A protein surface that mixes carboxylates, small polar groups and scattered hydrophobic side chains poses a chemical problem: a binder must displace the water around these groups and offer something comparable in return. Our example is a putative pentapeptide-repeat-containing domain protein from Nostocales, and the binder is a nanobody of 120 residues.

The target sequence is: MTALELLQRYAAGERRFIEVDLSGINLSGANLSEIDLCRCNLRNINLSGANLLGGSLMGSDLSGANLSKANLESVAMQGTNLENATLLGARTIETEFAGAFFRNTTTEEGDIVQGSEYFD

The starting nanobody is: DVQLVESGGGLVQAGGSLRLSCAASGFTIGSYGTYWGRQAPGKGREWVSGISKYTDSTAYASSVKGRFTISRDNAKNTLYLQMNNLKPEDTALYYCARGGLGGFYSPRYWGQGTQVTVSS

Computed backbone of the complex, before any changes:
Amino acid sequence: MTALELLQRYAAGERRFIEVDLSGINLSGANLSEIDLCRCNLRNINLSGANLLGGSLMGSDLSGANLSKANLESVAMQGTNLENATLLGARTIETEFAGAFFRNTTTEEGDIVQGSEYFD
Amino acid sequence: DVQLVESGGGLVQAGGSLRLSCAASGFTIGSYGTYWGRQAPGKGREWVSGISKYTDSTAYASSVKGRFTISRDNAKNTLYLQMNNLKPEDTALYYCARGGLGGFYSPRYWGQGTQVTVSS
């Protein structure tokens, strides 16, 4: 699915985009509050500065994703793959990270988490 | 105090079913993201399934998708895991958990676990 197609459907009121391939697309700065992207392919997606407030990324593959400065407040991210992803400067109040896989992942405060030990 | 108490584990033959329960106290289960994890002997912890506090959104590890179903009963303050078509590789200590209220640095709460053993 292209960024344009996603944004058009979102503007038309659609919120559920389950098991969709959005790998590598650019959604930087997009307003996607309450979007449901459960079990999506989000590899290398650019969501920098995007507003995801109240949404869900549960079970999605976010490896290599750019989430810098994104609004992740109240976002469900359980079971996500965050290998090589960055969250630098993201807003993470009430973000559900349980089960997320961290390897070479930059946290919201700029620490780099190695290996998978945070996952447990 | 926050407590999570698992029950319903046991010995079951391959192909069988088992239902795990997680009784929560000290918090309202519907107000938090909650999940099931497991740890097989000699292996690291594995996230199994989670449910979001905001919707009925659920996600599953690929190894259990289509066989396991997570649910919750808010009136009983209890999280459940229905496990069908069990396999010997599902043998593990199963525990439930509650996510924290913030980002990477938030504390998490875990139960003591209930043992599931699947015989061939």

Nothing here is measured: the structures are computed, and every binding outcome is inferred from them. Residues are numbered sequentially along each chain, not by an antibody scheme.

In the starting model, the nanobody meets the target with its three loops, CDR1, CDR2 and CDR3, and with framework Trp47. Each step applies one or two changes to the working design, meaning the best variant so far, and is judged against it.

If you make p.Tyr54Ile/p.Ala59Leu in CDR2, predicted binding goes down. Binder Tyr54 lies against target Ser74 and hydrogen-bonds to it and to Glu94, while binder Ala59 rests on target Met58. Isoleucine lacks the tyrosine hydroxyl, and leucine needs more room than alanine. Either could matter, but the variant cannot be placed reliably on the target. We keep the starting design.

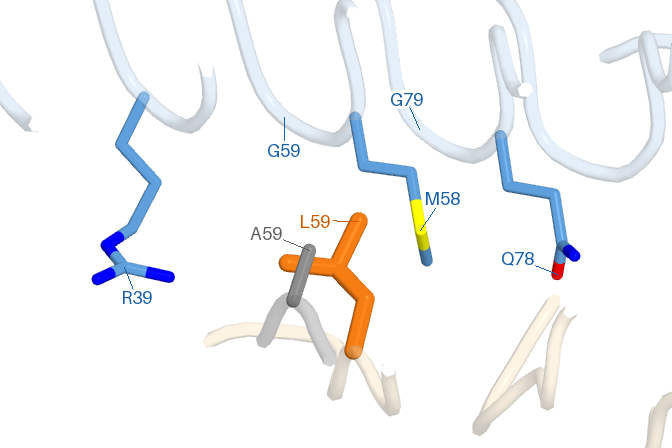
The binder change p.Ala59Leu near target Arg39, Met58 and Gln78, with the old side chain gray, the new one orange and target residues blue. In every panel, a dashed line is a polar contact in that particular model; the text follows the consensus of the predictions, so the two can differ.

It seems that p.Lys53Leu, in CDR2 of the working design, is inconsequential for predicted binding. The salt bridge to target Glu94 disappears, while the backbone hydrogen bond to target Glu96 survives. Binder Leu101 also settles against target Glu94, which may offset the loss. The change is not retained.

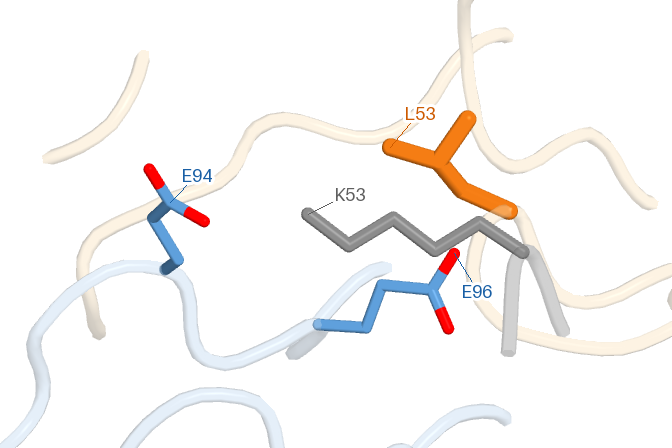
The change p.Lys53Leu beside target Glu94 and Glu96.

With p.Ser52Val/p.Ser57Lys in CDR2, the modelled complex is likely much looser than with the working design. Binder Ser52 only grazes target Met58, Ala76, Gln78 and Glu96, and binder Ser57 sits lightly by target Asp36, Cys38, Ser56 and Met58. Light contact need not mean spare room, so the larger side chains may crowd the interface. No dependable arrangement emerges to test that idea, and both serines stay.

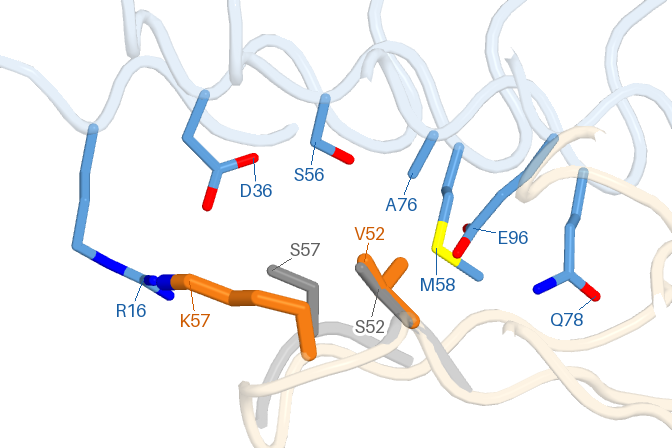
The p.Ser52Val/p.Ser57Lys variant laid onto the earlier pose, near target Asp36, Ser56, Met58 and Ala76.

Bearing p.Phe104Asn/p.Arg108His in CDR3, the binder is predicted to hold the target less strongly. Binder Phe104 nestles among target Phe102, Thr107, Val113 and Tyr118, whereas asparagine merely brushes target Phe97. Binder Arg108 hydrogen-bonds to target Tyr118, whereas histidine finds no lasting partner. The nanobody shifts, and CDR3 loses its backbone pairing with target Thr92 and Glu94. We cannot divide the blame, and neither change is kept.

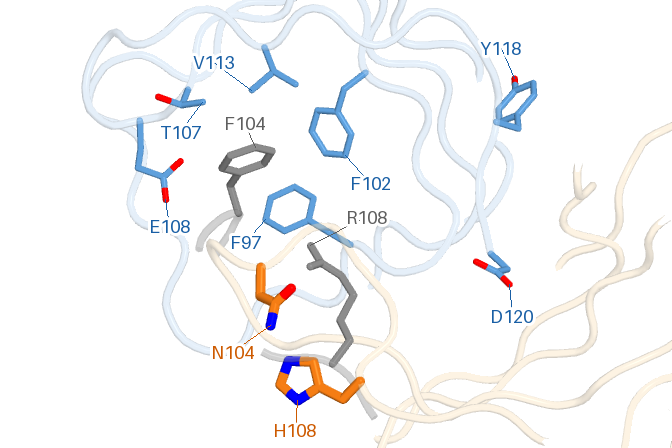
The changes p.Phe104Asn/p.Arg108His with target Phe97, Phe102, Thr107 and Tyr118.

If you make p.Gly33His in CDR1, predicted binding goes up sharply. Glycine offers only a backbone hydrogen bond to target Glu96. Histidine fits against target Val75, Ala76 and Glu96 and hydrogen-bonds to the backbone of target Ser74. Its compact, polar ring plausibly fills vacant space while satisfying a backbone group. The neighbours adjust too: binder Tyr35, Lys53 and Tyr54 gain packing, and binder Lys65 no longer sits near the like charge of target Arg39, although CDR2 gives up hydrogen bonds to target Gln78 and Glu94. This variant becomes the working design.

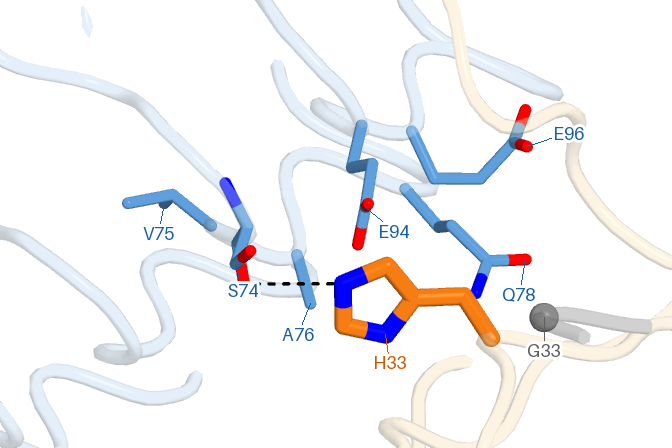
The change p.Gly33His among target Ser74, Val75, Ala76 and Glu96.

Placed in the working design, p.His33Tyr/p.Phe104Arg seems strongly unfavorable to computed binding. In CDR1, Tyr33 hydrogen-bonds to the target backbone from Ser74 to Ala76, but binder Tyr35 and Lys53 lose their packing against target Glu96 and Ser74, respectively. In CDR3, Arg104 trades some aromatic packing for salt bridges with target Glu108 and Glu109. Attractive contacts evidently do not guarantee a better design, and this step alone cannot say which change is responsible. The pair is dropped.

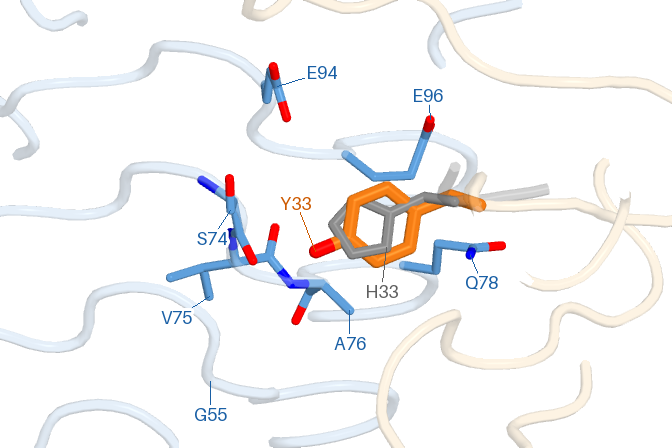
The change p.His33Tyr, from this pair, near target Ser74, Val75, Ala76 and Glu96.

The complex modelled with p.Arg108Ala in CDR3 is likely looser than with the working design. In the current model, binder Arg108 forms a salt bridge with target Glu96. Alanine has neither the reach nor the charge and makes no persistent contact, which suggests that this ion pair contributes. Arginine stays.

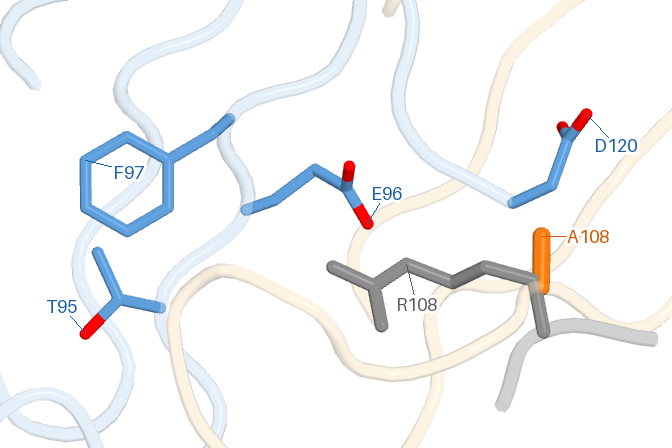
The change p.Arg108Ala near target Glu96, Phe97 and Asp120.

Bearing p.His33Tyr alone, the binder is expected to bind far less strongly. The model gives no trustworthy placement, so we cannot see what replaces the histidine's contacts with target Ser74, Val75, Ala76 and Glu96. The longer phenolic side chain may fit poorly here. This change could by itself account for the earlier result with Arg104, and we retain His33.

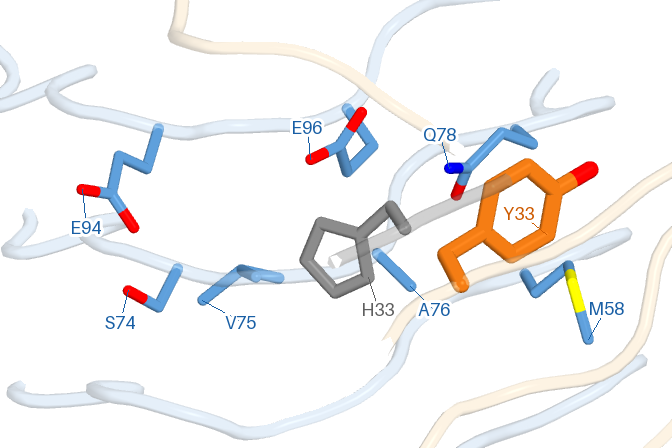
The single change p.His33Tyr with target Met58, Ser74, Ala76 and Glu96.

If you make p.Leu101Thr in CDR3, predicted binding goes up. Leucine presses against target Glu94, whereas threonine only skims target Ile93 and Glu94. Elsewhere, binder framework Arg45 gains a salt bridge to target Asp120. A small polar side chain may be a better neighbour for a carboxylate than a hydrocarbon that screens it from water, though the new bridge could also contribute. Thr101 joins His33 in the working design.

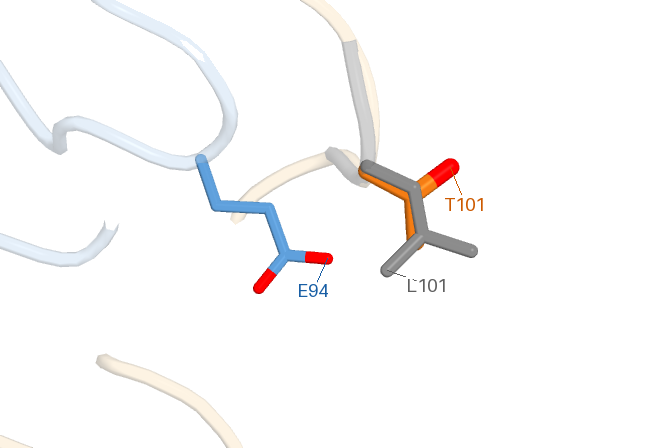
The change p.Leu101Thr beside target Glu94.

It seems that p.His33Tyr, now placed alongside Thr101, is very unfavorable to predicted binding. Tyrosine touches the same target residues as histidine and adds a hydrogen bond to the backbone of target Ala76. The cost may lie elsewhere: binder Gly102 loses its backbone pairing with target Glu94, the bridge from binder Arg45 breaks, and binder Lys65 again approaches target Arg39. Accommodating the larger ring apparently disturbs the wider interface, so histidine stays.

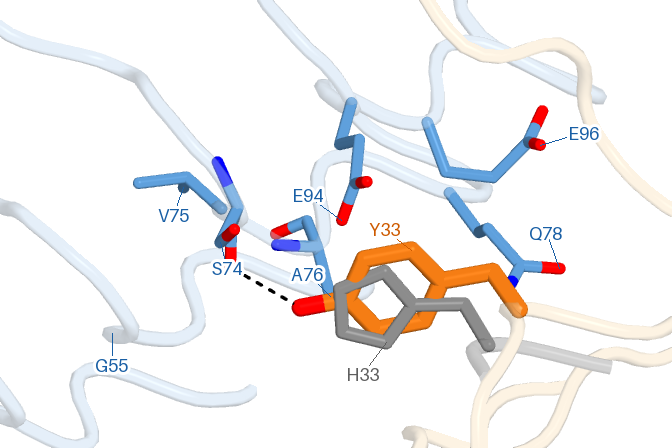
The change p.His33Tyr near target Gly55, Ser74, Val75, Ala76 and Glu96.

With p.Phe104Arg/p.Arg108Lys in CDR3, the computed complex is likely tighter than with the working design. Binder Arg104 gives up the phenyl ring's contacts with target Phe102, Thr107 and Phe119, but still lies against target Phe97 and forms salt bridges with target Glu108 and Glu109. Binder Lys108 preserves the bridge to target Glu96. Arginine plausibly suits a spot where aromatic and acidic residues meet, although neither change is tested alone. Both are carried forward.

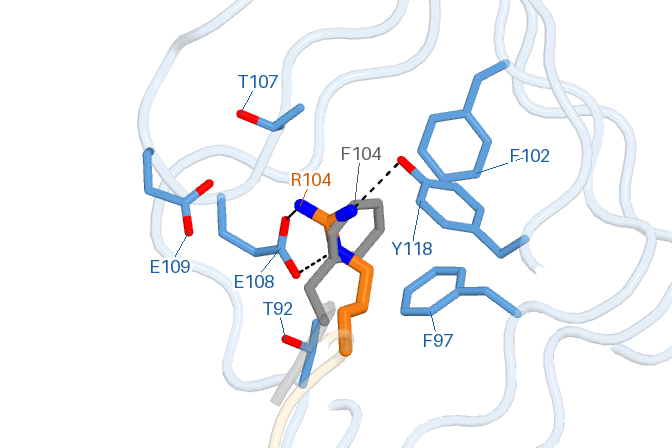
The change p.Phe104Arg among target Phe97, Phe102, Glu108 and Glu109.

Bearing p.Tyr35Thr/p.Gly102Tyr, in CDR1 and CDR3, the binder is predicted to bind much less strongly. Binder Tyr35 spans target Gln78, Glu96 and Ala98, of which threonine reaches only Ala98. Binder Tyr102 leans on target Ile93 but lacks the glycine's backbone bond to target Glu94. Some contacts appear elsewhere, while binder Trp47, Lys53 and Ser57 lose polar ones. Lost aromatic coverage and a less pliable loop are both reasonable explanations. Neither change is kept.

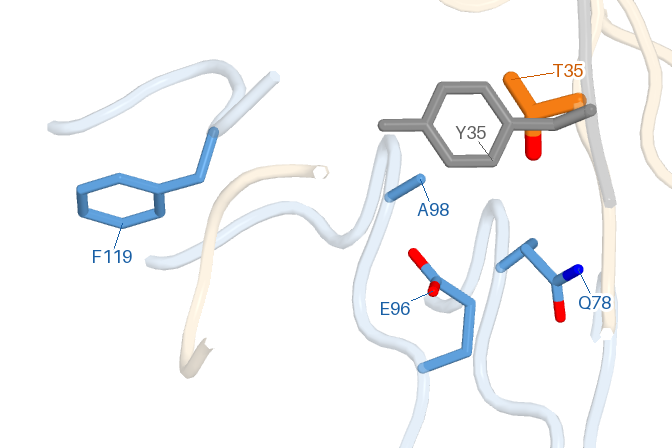
The change p.Tyr35Thr with target Gln78, Glu96 and Ala98.

If you make p.Ser52Asp in CDR2, predicted binding falls steeply. Like serine, aspartate makes only glancing contact with target Ser56, Met58 and Ala76, and it also brushes target Gly55. Binder Ser57 loses its hydrogen bond to target Ser56. These small differences hardly explain so large an effect. Perhaps the site cannot house a bigger, charged group that has no countercharge. We keep Ser52.

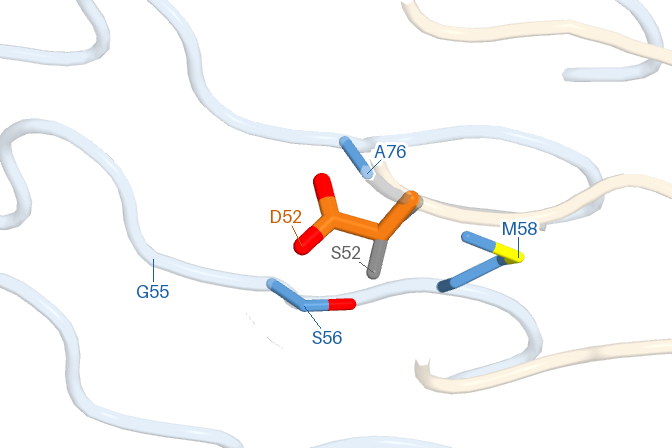
The change p.Ser52Asp near target Gly55, Ser56, Met58 and Ala76.

In the working design, the CDR2 change p.Thr58Trp appears unfavorable to modelled binding. The backbone hydrogen bond to target Arg39 persists, and the indole adds packing against that same residue. The contacts do not explain the decline, and threonine stays.

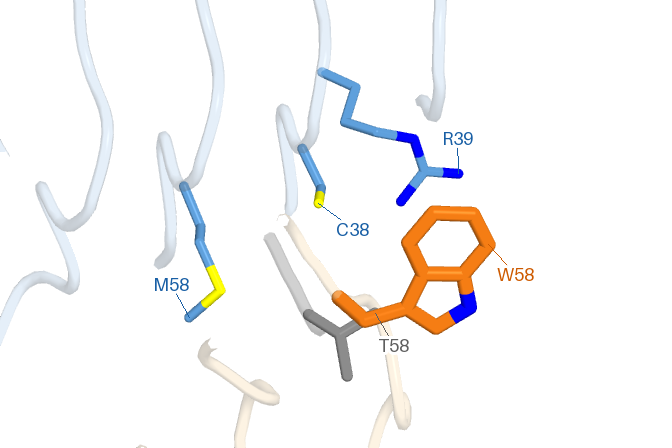
The change p.Thr58Trp beside target Cys38, Arg39 and Met58.

The complex predicted with p.Lys53Arg in CDR2 is likely about as tight as with the working design. Arginine maintains the salt bridge to target Glu94, while packing against target Ser74 and the hydrogen bond from binder Ser57 to target Ser56 drop out. Together with the earlier leucine result, this suggests a tolerant position. Lysine remains.

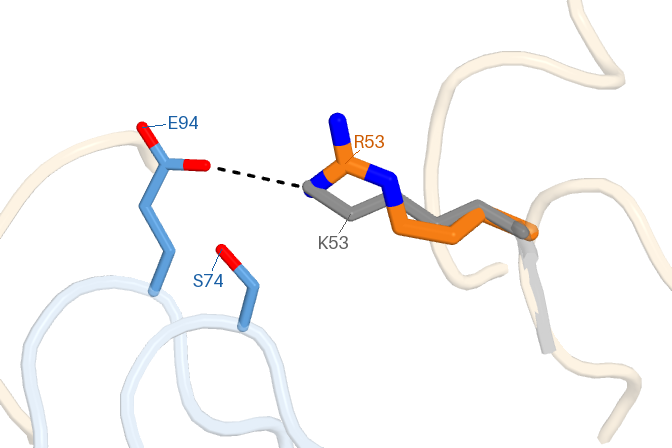
The change p.Lys53Arg with target Ser74 and Glu94.

Bearing p.Lys108Leu in CDR3, the binder is expected to hold the target far less strongly. The salt bridge to target Glu96 is lost, and leucine instead lies against target Asp120, offering hydrocarbon to an acidic residue. As with alanine here, the likely cause is the removal of a positive charge from among carboxylates. Lys108 is retained.

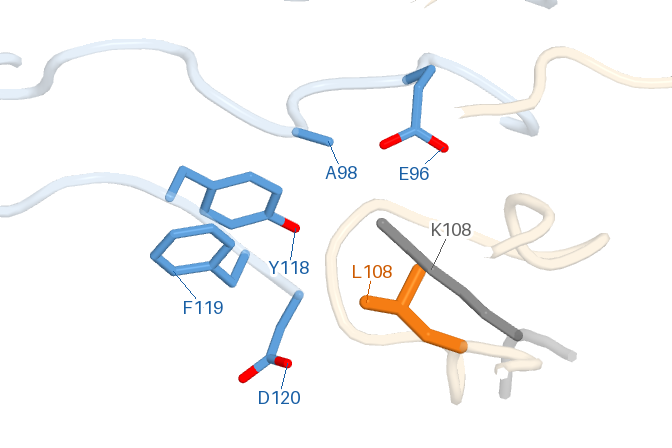
The change p.Lys108Leu near target Glu96, Phe119 and Asp120.

If you make p.Ser52Leu in CDR2, computed binding drops a long way. Leucine makes fuller contact than serine, resting on target Cys38, Ser56 and Met58. However, binder His33 loses its hydrogen bond to target Ser74 and its packing on Val75, and binder Tyr35 comes away from target Glu96. The extra bulk may prop the surfaces apart, a reading that also fits the aspartate and valine variants. The change is set aside.

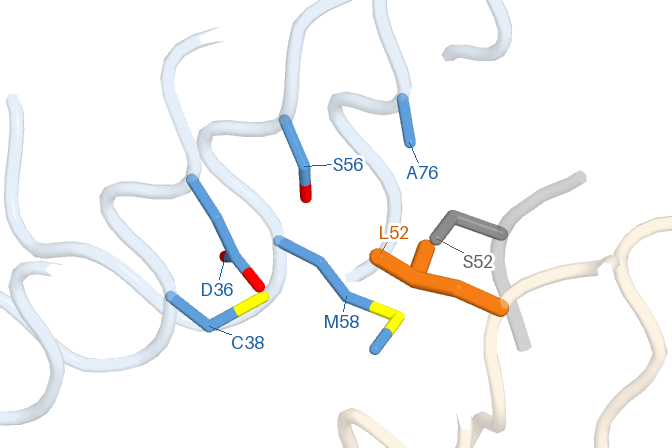
The change p.Ser52Leu among target Cys38, Ser56, Met58 and Ala76.

The best design overall carries p.Gly33His/p.Leu101Thr/p.Phe104Arg/p.Arg108Lys. It is predicted to bind far better than the start, and its interface is modelled with confidence.

Its sequence is: DVQLVESGGGLVQAGGSLRLSCAASGFTIGSYHTYWGRQAPGKGREWVSGISKYTDSTAYASSVKGRFTISRDNAKNTLYLQMNNLKPEDTALYYCARGGTGGRYSPKYWGQGTQVTVSS

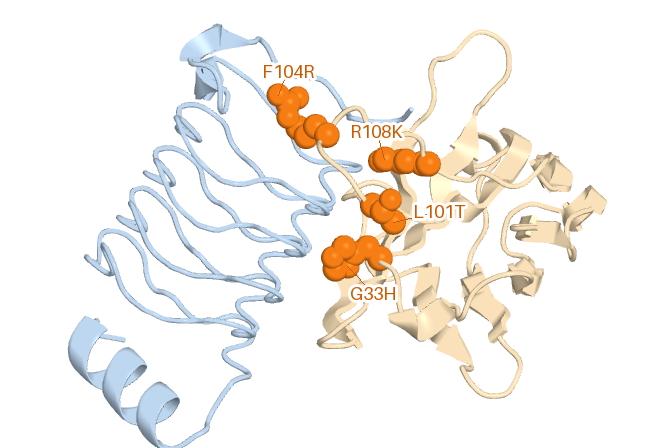
The whole final complex, with the target pale blue, the binder pale orange and side chains that differ from the start as orange spheres.

For this target, the predictions favor a binder with histidine at position 33, where a compact polar ring can cover target Val75, Ala76 and Glu96 and bond to the backbone of Ser74. In CDR3 they favor a long, positive side chain at 108, facing target Glu96, and small, polar threonine over leucine at 101. Arginine at 104, reaching target Glu108 and Glu109, is favored in combination with Lys108.

Binder Tyr35, Trp47 and Tyr54 supply aromatic packing around these positions, and binder Gly102 pairs with the backbone of target Glu94, although no step isolates their contributions. Binder position 53 is more forgiving, accepting leucine or arginine with little predicted effect.

The predictions argue against tyrosine at binder position 33, alanine or leucine at 108, tryptophan at 58, and enlarging the serine at 52. Overall, they favor matching the acidic residues near CDR3 with positive charge while keeping CDR1 and CDR2 closely fitted, since a side chain that adds contacts of its own can still cost its neighbours theirs.